# Mutating a minibinder against a peptidyl-prolyl cis-trans isomerase

Target isomerase: MPRQPGTYAIFNTSEGNIVCRLFEKDAPKTLQNFTELAEGKREWVHPNTRKKSSDRLYDGTIFHRVIPNFMIQGGDPQGTGMGGPGYQFEDETRGSSHKFDKPGKLAMANAGPNTNGSQFFITVAATDWLTGKHTIFGEVIEGQDVVDKIANLPRGRQDRPNKDVKLQSVEIERV

Starting binder: MKLSDLSKEELIDFKYEAIRFFIAKAEKHKGLSDEAFIKSVLKEFFEKNGVEFENNKEDFEVIQYIP

Folding the sequences together gives this model.
Amino acid sequence: MPRQPGTYAIFNTSEGNIVCRLFEKDAPKTLQNFTELAEGKREWVHPNTRKKSSDRLYDGTIFHRVIPNFMIQGGDPQGTGMGGPGYQFEDETRGSSHKFDKPGKLAMANAGPNTNGSQFFITVAATDWLTGKHTIFGEVIEGQDVVDKIANLPRGRQDRPNKDVKLQSVEIERV
Amino acid sequence: MKLSDLSKEELIDFKYEAIRFFIAKAEKHKGLSDEAFIKSVLKEFFEKNGVEFENNKEDFEVIQYIP
Repeated sequence: MPRQPGTYAIFNTSEGNIVCRLFEKDAPKTLQNFTELAEGKREWVHPNTRKKSSDRLYDGTIFHRVIPNFMIQGGDPQGTGMGGPGYQFEDETRGSSHKFDKPGKLAMANAGPNTNGSQFFITVAATDWLTGKHTIFGEVIEGQDVVDKIANLPRGRQDRPNKDVKLQSVEIERV
Repeated sequence: MKLSDLSKEELIDFKYEAIRFFIAKAEKHKGLSDEAFIKSVLKEFFEKNGVEFENNKEDFEVIQYIP
């Protein structure tokens, strides 16, 4: 079955693929940032080298933090939770109809208001207390079972999987 | 001690642990956005860690942002 018209992100992980439909109208700045970082079409600053890069930021990153019954988190080129692309941008929560009212929400991680960078998370449960605090820019349409599996993998300190879960690539499909 | 007394590194660890504690409590509670429930869990967690729960914006933000 061909996909409906829209923008999709295909997360190719070491545990399988996850496909999200992205919300072009509700989170246009977030979607531009995410897709351009994924496709190597945006300059960013690598936190380890402090040098400019136009590499595909998400290729070879990990899901550094996974919590059962909550979410999986990745998109840090440093792989620690402390990194990002060298810039921050505004939330896109005002005027959005999307809520954390069910699993499978794709949203930006942050360190408070208007601190979005590259890190994101995908939910495995309703997380309603986060509604209005994080930009929701997509939803899982295929591979929620992969998200759920990753969330339940063995983990250690700071919820880091004992064995790295690789995000091998993020491919953007425009239908 | 107050939340503001924590070092940057201590605050990061505190937030990580708070979220995990909250999720564990929420597994058996319906209505995760119930303010009364959230307040009770945060108060318990703060007290267990020797941190004063002041019932202010900063206290609730400990679990509202995914750092």

The site includes a largely hydrophobic pocket lined by target F70, F121, L130 and H134, with N110 alongside. The binder's C-terminal tail lies there, while its first helix runs across target R65, F70 and W129.

All mutations are in the binder. Residues numbered above 67 belong to the target, and the rest are the binder's unless marked otherwise. Every structure and binding effect here is predicted, not measured.

## Round 1

Y16→D + I66→H + P67→I is predicted to bind more tightly and becomes the parent sequence, the running best on which further mutations are made. I67 takes over the pocket from I66, and both H66 and I67 form backbone hydrogen bonds with N110. D16 replaces tyrosine packing with a salt bridge to target R65, although helix 1 loses contacts with M82 and Q158. Better tail anchoring and charge pairing may both contribute.

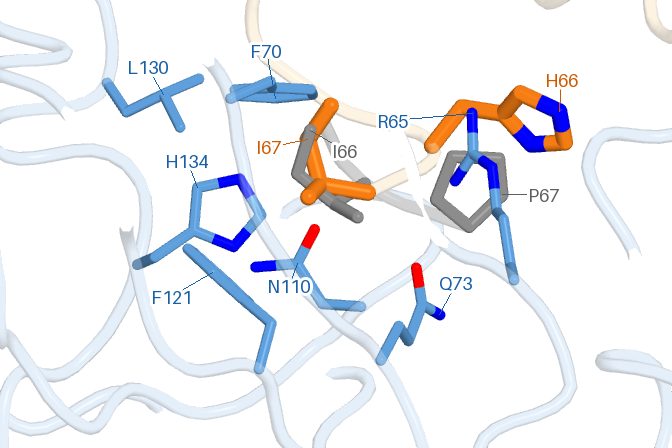
I66→H + P67→I near target F70, N110 and F121, with old side chains gray, new ones orange and target residues blue. Dashes in these pictures mark polar contacts in a single prediction; some don't hold up in repeat predictions, and the text doesn't count them.

## Round 2

S4→K + I12→R + N49→K scores about level with the parent sequence and is not kept. R12 reaches from helix 1 to M82, but neither lysine makes steady contact with the target. An added contact need not bring a net gain.

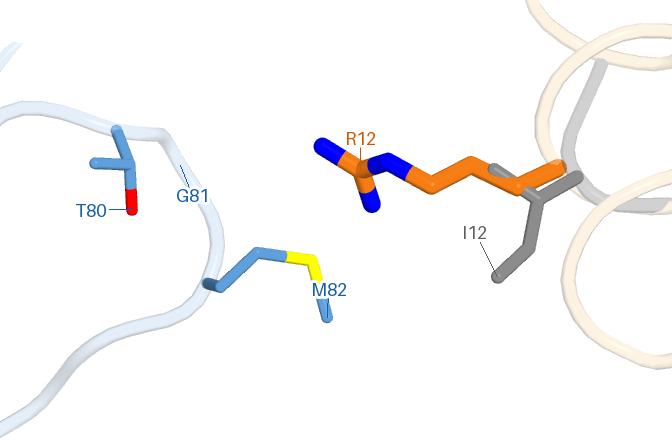
I12→R near target T80, G81 and M82.

## Round 3

For I12→R + A26→L, the predicted effect is positive, and both carry forward. R12 again meets M82. Further along helix 1, L26 reaches W129, which alanine did not, and I19 now touches that ring too. Since R12 brought no evident gain in round 2, hydrophobic packing around the tryptophan is the likelier cause.

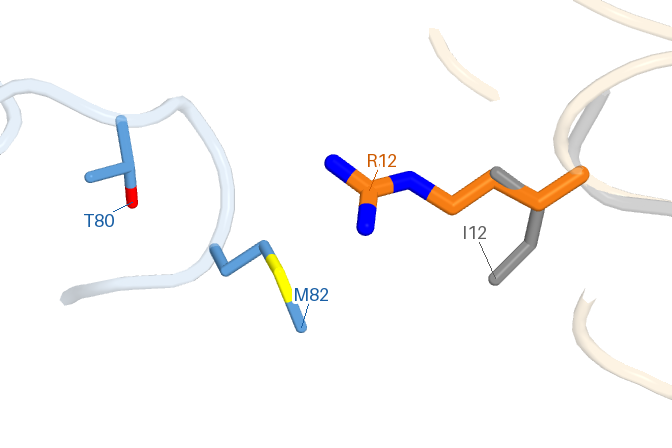
I12→R beside target T80 and M82.

## Round 4

K15→R + E27→V + K48→E scores above the parent sequence and replaces it. V27 rests against N69 as the glutamate did, and positions 15 and 48 stay off the interface. H66 trades its backbone bond to target R65 for contacts with N110 and A111, while Y65 leaves N110. These small shifts do not clearly explain the gain.

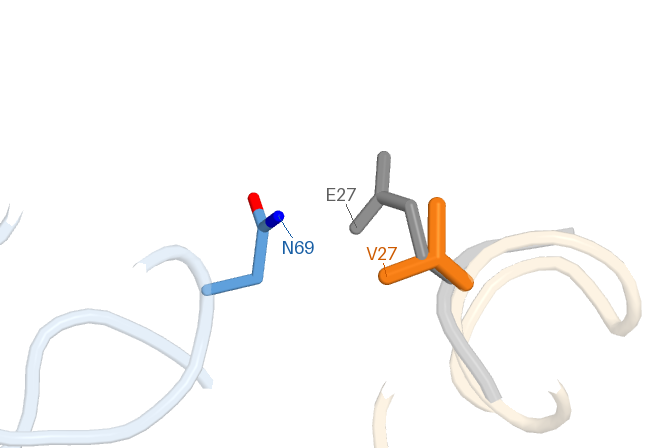
E27→V beside target N69.

## Round 5

R12→V + I23→T + I67→F is predicted to bind far more weakly and is dropped. V12 loses M82, T23 loses N69, and H66 gives up a hydrogen bond to N110. F67 keeps the pocket contacts, so the cost may lie in thinner helix packing or an awkward fit for the larger ring.

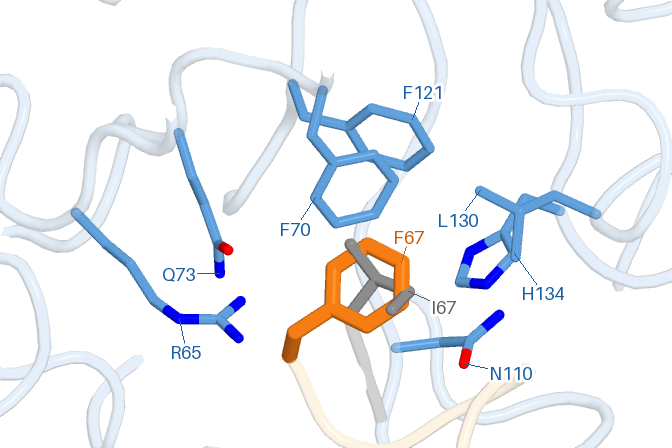
I67→F among target F70, F121, L130 and H134.

## Round 6

I19→F + L26→T + Y65→H scores far below the parent sequence. Y65 lay against G112, P113 and K133, whereas histidine only grazes G112. T26 still touches W129, but F19 and I63 do not, and the D16 salt bridge disappears. New contacts with D128 apparently cannot compensate.

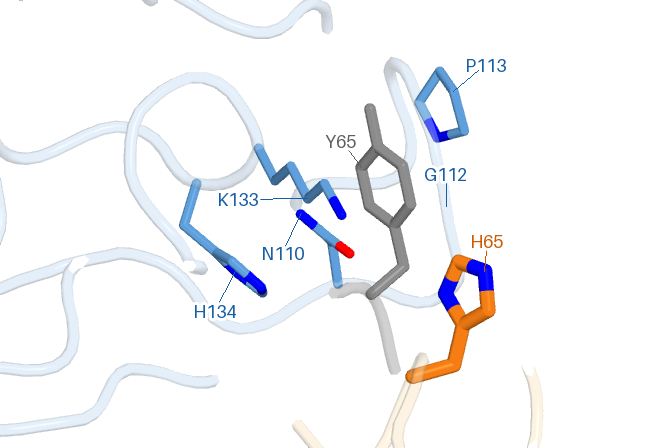
Y65→H near target G112, P113 and K133.

## Round 7

The predicted effect of L26→F + Y65→L + I67→V is strongly negative. F26 stays on W129, but the tail rearranges: L65 enters the pocket and V67 moves toward A109 and Q119. Backbone bonds from Q64 to H134 and H66 to N110 are lost, suggesting that filling the pocket is not enough if the backbone is displaced.

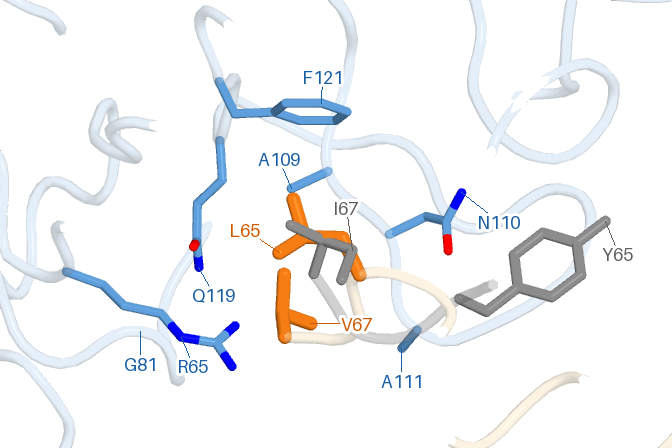
I67→V + Y65→L near target A109, N110 and F121, with the old binder overlaid on the new pose.

## Round 8

Q64→V + I67→P scores far below the parent sequence. The variant cannot be placed reliably, so its contacts are unknown. Q64 previously touched K133, and I67 filled the pocket. Proline lacks both isoleucine's reach and a backbone NH, which could undermine that anchor.

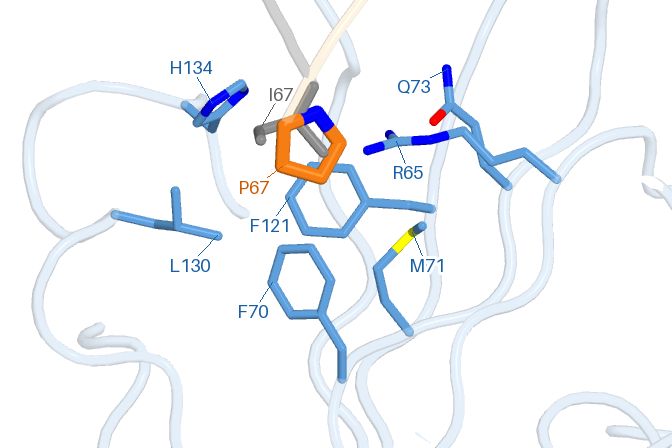
I67→P with target F70, F121 and L130.

## Round 9

With F22→S + Y65→S, the binder is predicted to bind much more weakly. S22 loses W129, as does I19. S65 leaves the tyrosine's surface for Q73 and F121, and H66 loses its bonds to N110. Small polar side chains seem unable to replace the broad packing faces of these rings.

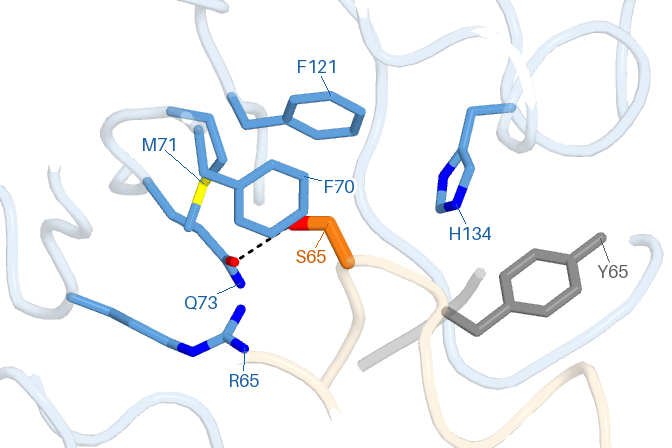
Y65→S near target Q73 and F121, with the old binder overlaid on the new pose.

## Round 10

D16→L + R20→M + F22→V has a large negative predicted effect, and no dependable pose emerges. The mutations remove the charges that paired with target R65 and D159, plus a ring that lay against W129. Their separate costs cannot be read from this variant.

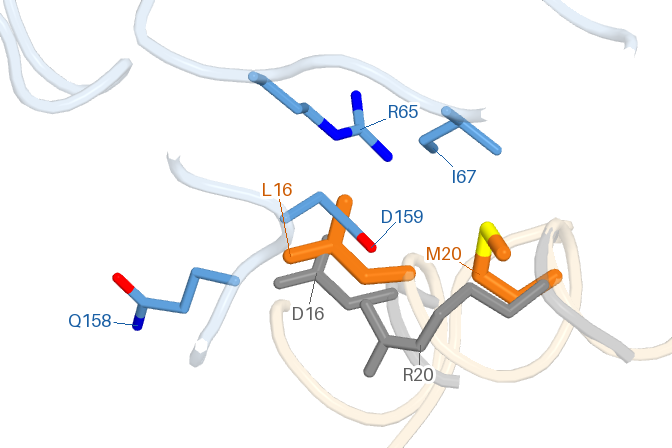
R20→M + D16→L near target R65, Q158 and D159, with the variant overlaid on the earlier pose.

## Round 11

F22→N + H66→F + I67→K scores far below the parent sequence. The binder shifts, with N22 only brushing W129 and F66 settling against F70, M71 and Q73. K67 leaves the pocket for N110 and Q119, plausibly because burying its charge is costly.

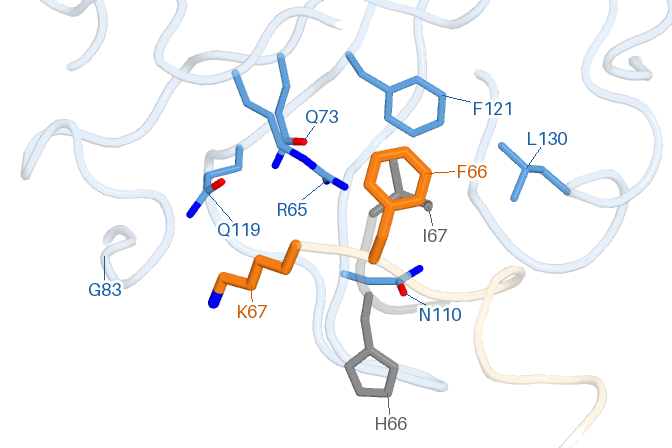
I67→K + H66→F near target Q73, N110 and Q119.

## Round 12

I19→Y + I67→K is predicted to bind far more weakly. Its placement is too uncertain to assign contacts. Both isoleucines occupied hydrophobic surroundings, I19 against F70 and W129 and I67 in the pocket, which may suit neither a bulky phenol nor a charged amine.

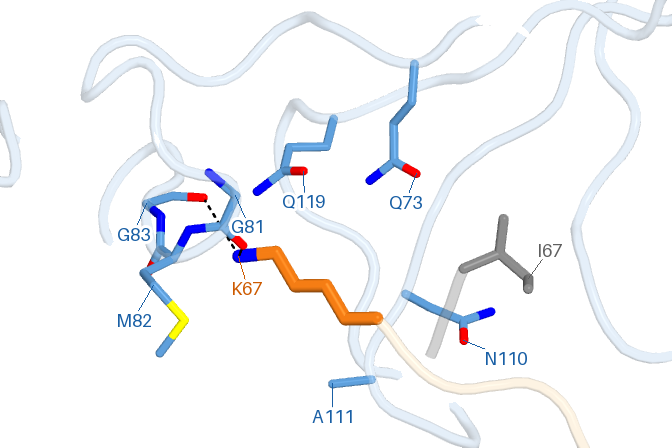
I67→K near target Q73, N110 and Q119.

## Round 13

D16→L + E17→D + Q64→S leaves predicted binding about unchanged, so the parent sequence stays. L16 swaps the salt bridge for packing against target R65 and Q158, while position 17 remains off the interface. S64 loses K133 but keeps the backbone bond to H134. The salt bridge looks replaceable, though new hydrogen bonds from R12 may compensate. This points toward R20→M or F22→V as the trouble in round 10.

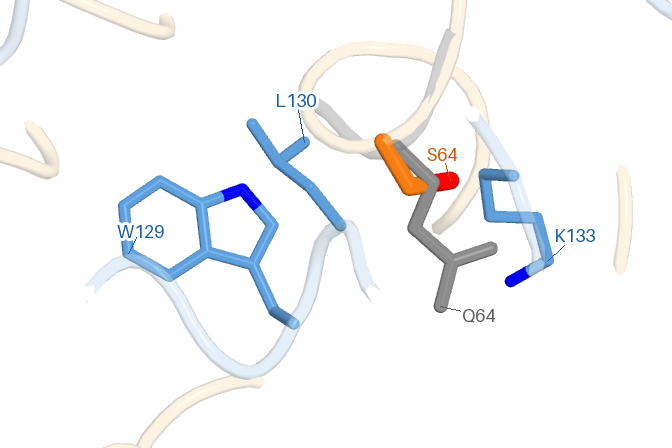
Q64→S near target W129, L130 and K133.

## Round 14

The predicted effect of K30→G + Q64→V + H66→F is roughly neutral, and none is kept. Loop position 30 makes no steady contact, and V64 preserves the glutamine's contacts. F66 enters the pocket while retaining a backbone bond to N110, and I67 loses F70 but gains A109. Tolerance here suggests that rounds 8 and 11 suffer mainly from their other mutations.

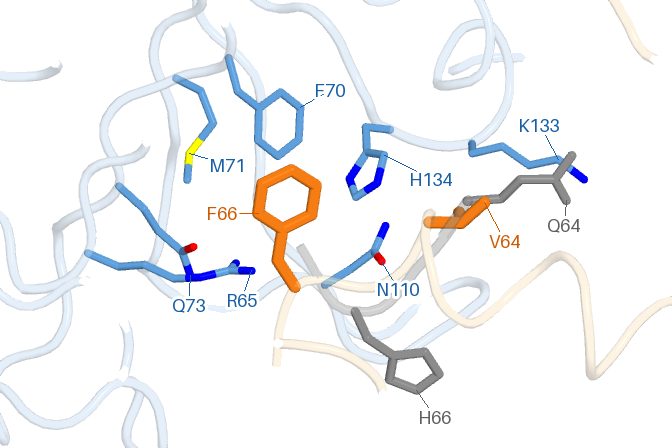
H66→F + Q64→V near target F70, N110, K133 and H134.

## Round 15

R20→S + L26→V + Y65→K scores far below the parent sequence. Serine loses the D159 salt bridge, the shorter valine scarcely reaches W129, and lysine touches A111 and G112 but misses P113 and K133. H66 also loses a bond to N110. Any of these losses could matter.

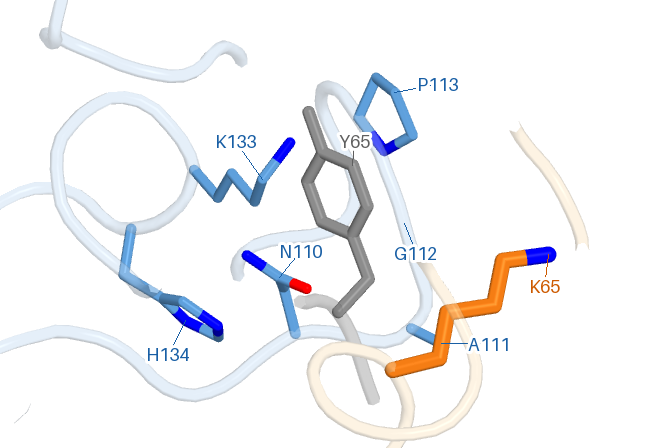
Y65→K near target A111, G112, P113 and K133.

## Round 16

R12→K + F22→M + Y65→L is predicted to bind much more weakly. K12 loses M82, while M22 maintains contact with W129. The pose shifts as L65 moves onto F70, M71 and F121, breaking the same backbone bonds as in round 7. The repetition suggests that leucine here competes for the pocket and pulls the tail out of register.

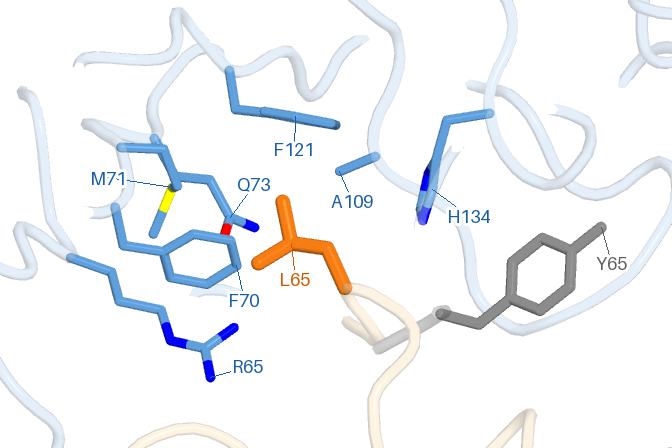
Y65→L near target F70, M71 and F121, with the old binder overlaid on the new pose.

## What the predictions favor

The best design comes from round 4 and carries the mutations of rounds 1, 3 and 4. It is predicted to bind far more tightly than the start, with a confidently modelled interface.

Final binder: MKLSDLSKEELRDFRDEAIRFFIAKLVKHKGLSDEAFIKSVLKEFFEENGVEFENNKEDFEVIQYHI

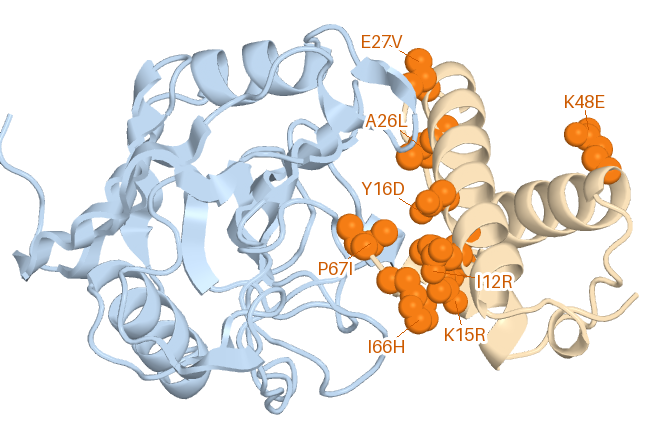
The final complex, with the target pale blue, the binder pale orange and side chains that differ from the start as orange spheres.

Because mutations come in groups, preferences at single positions are inferences. In the tail, the predictions favor isoleucine at 67 for the hydrophobic pocket, tyrosine at 65 against G112, P113 and K133, and backbone hydrogen bonds to N110 and H134. Positions 64 and 66 bond through their backbones and tolerate some side-chain variation.

On helix 1, they favor substantial hydrophobic side chains around target F70 and W129, supplied by I19, F22, I23 and L26, plus R20 opposite D159. Position 16 can meet target R65 with either aspartate or leucine.

The predictions argue against shrinking or adding polarity to the residues around W129, removing the charge at 20, replacing Y65, or putting lysine or proline at 67.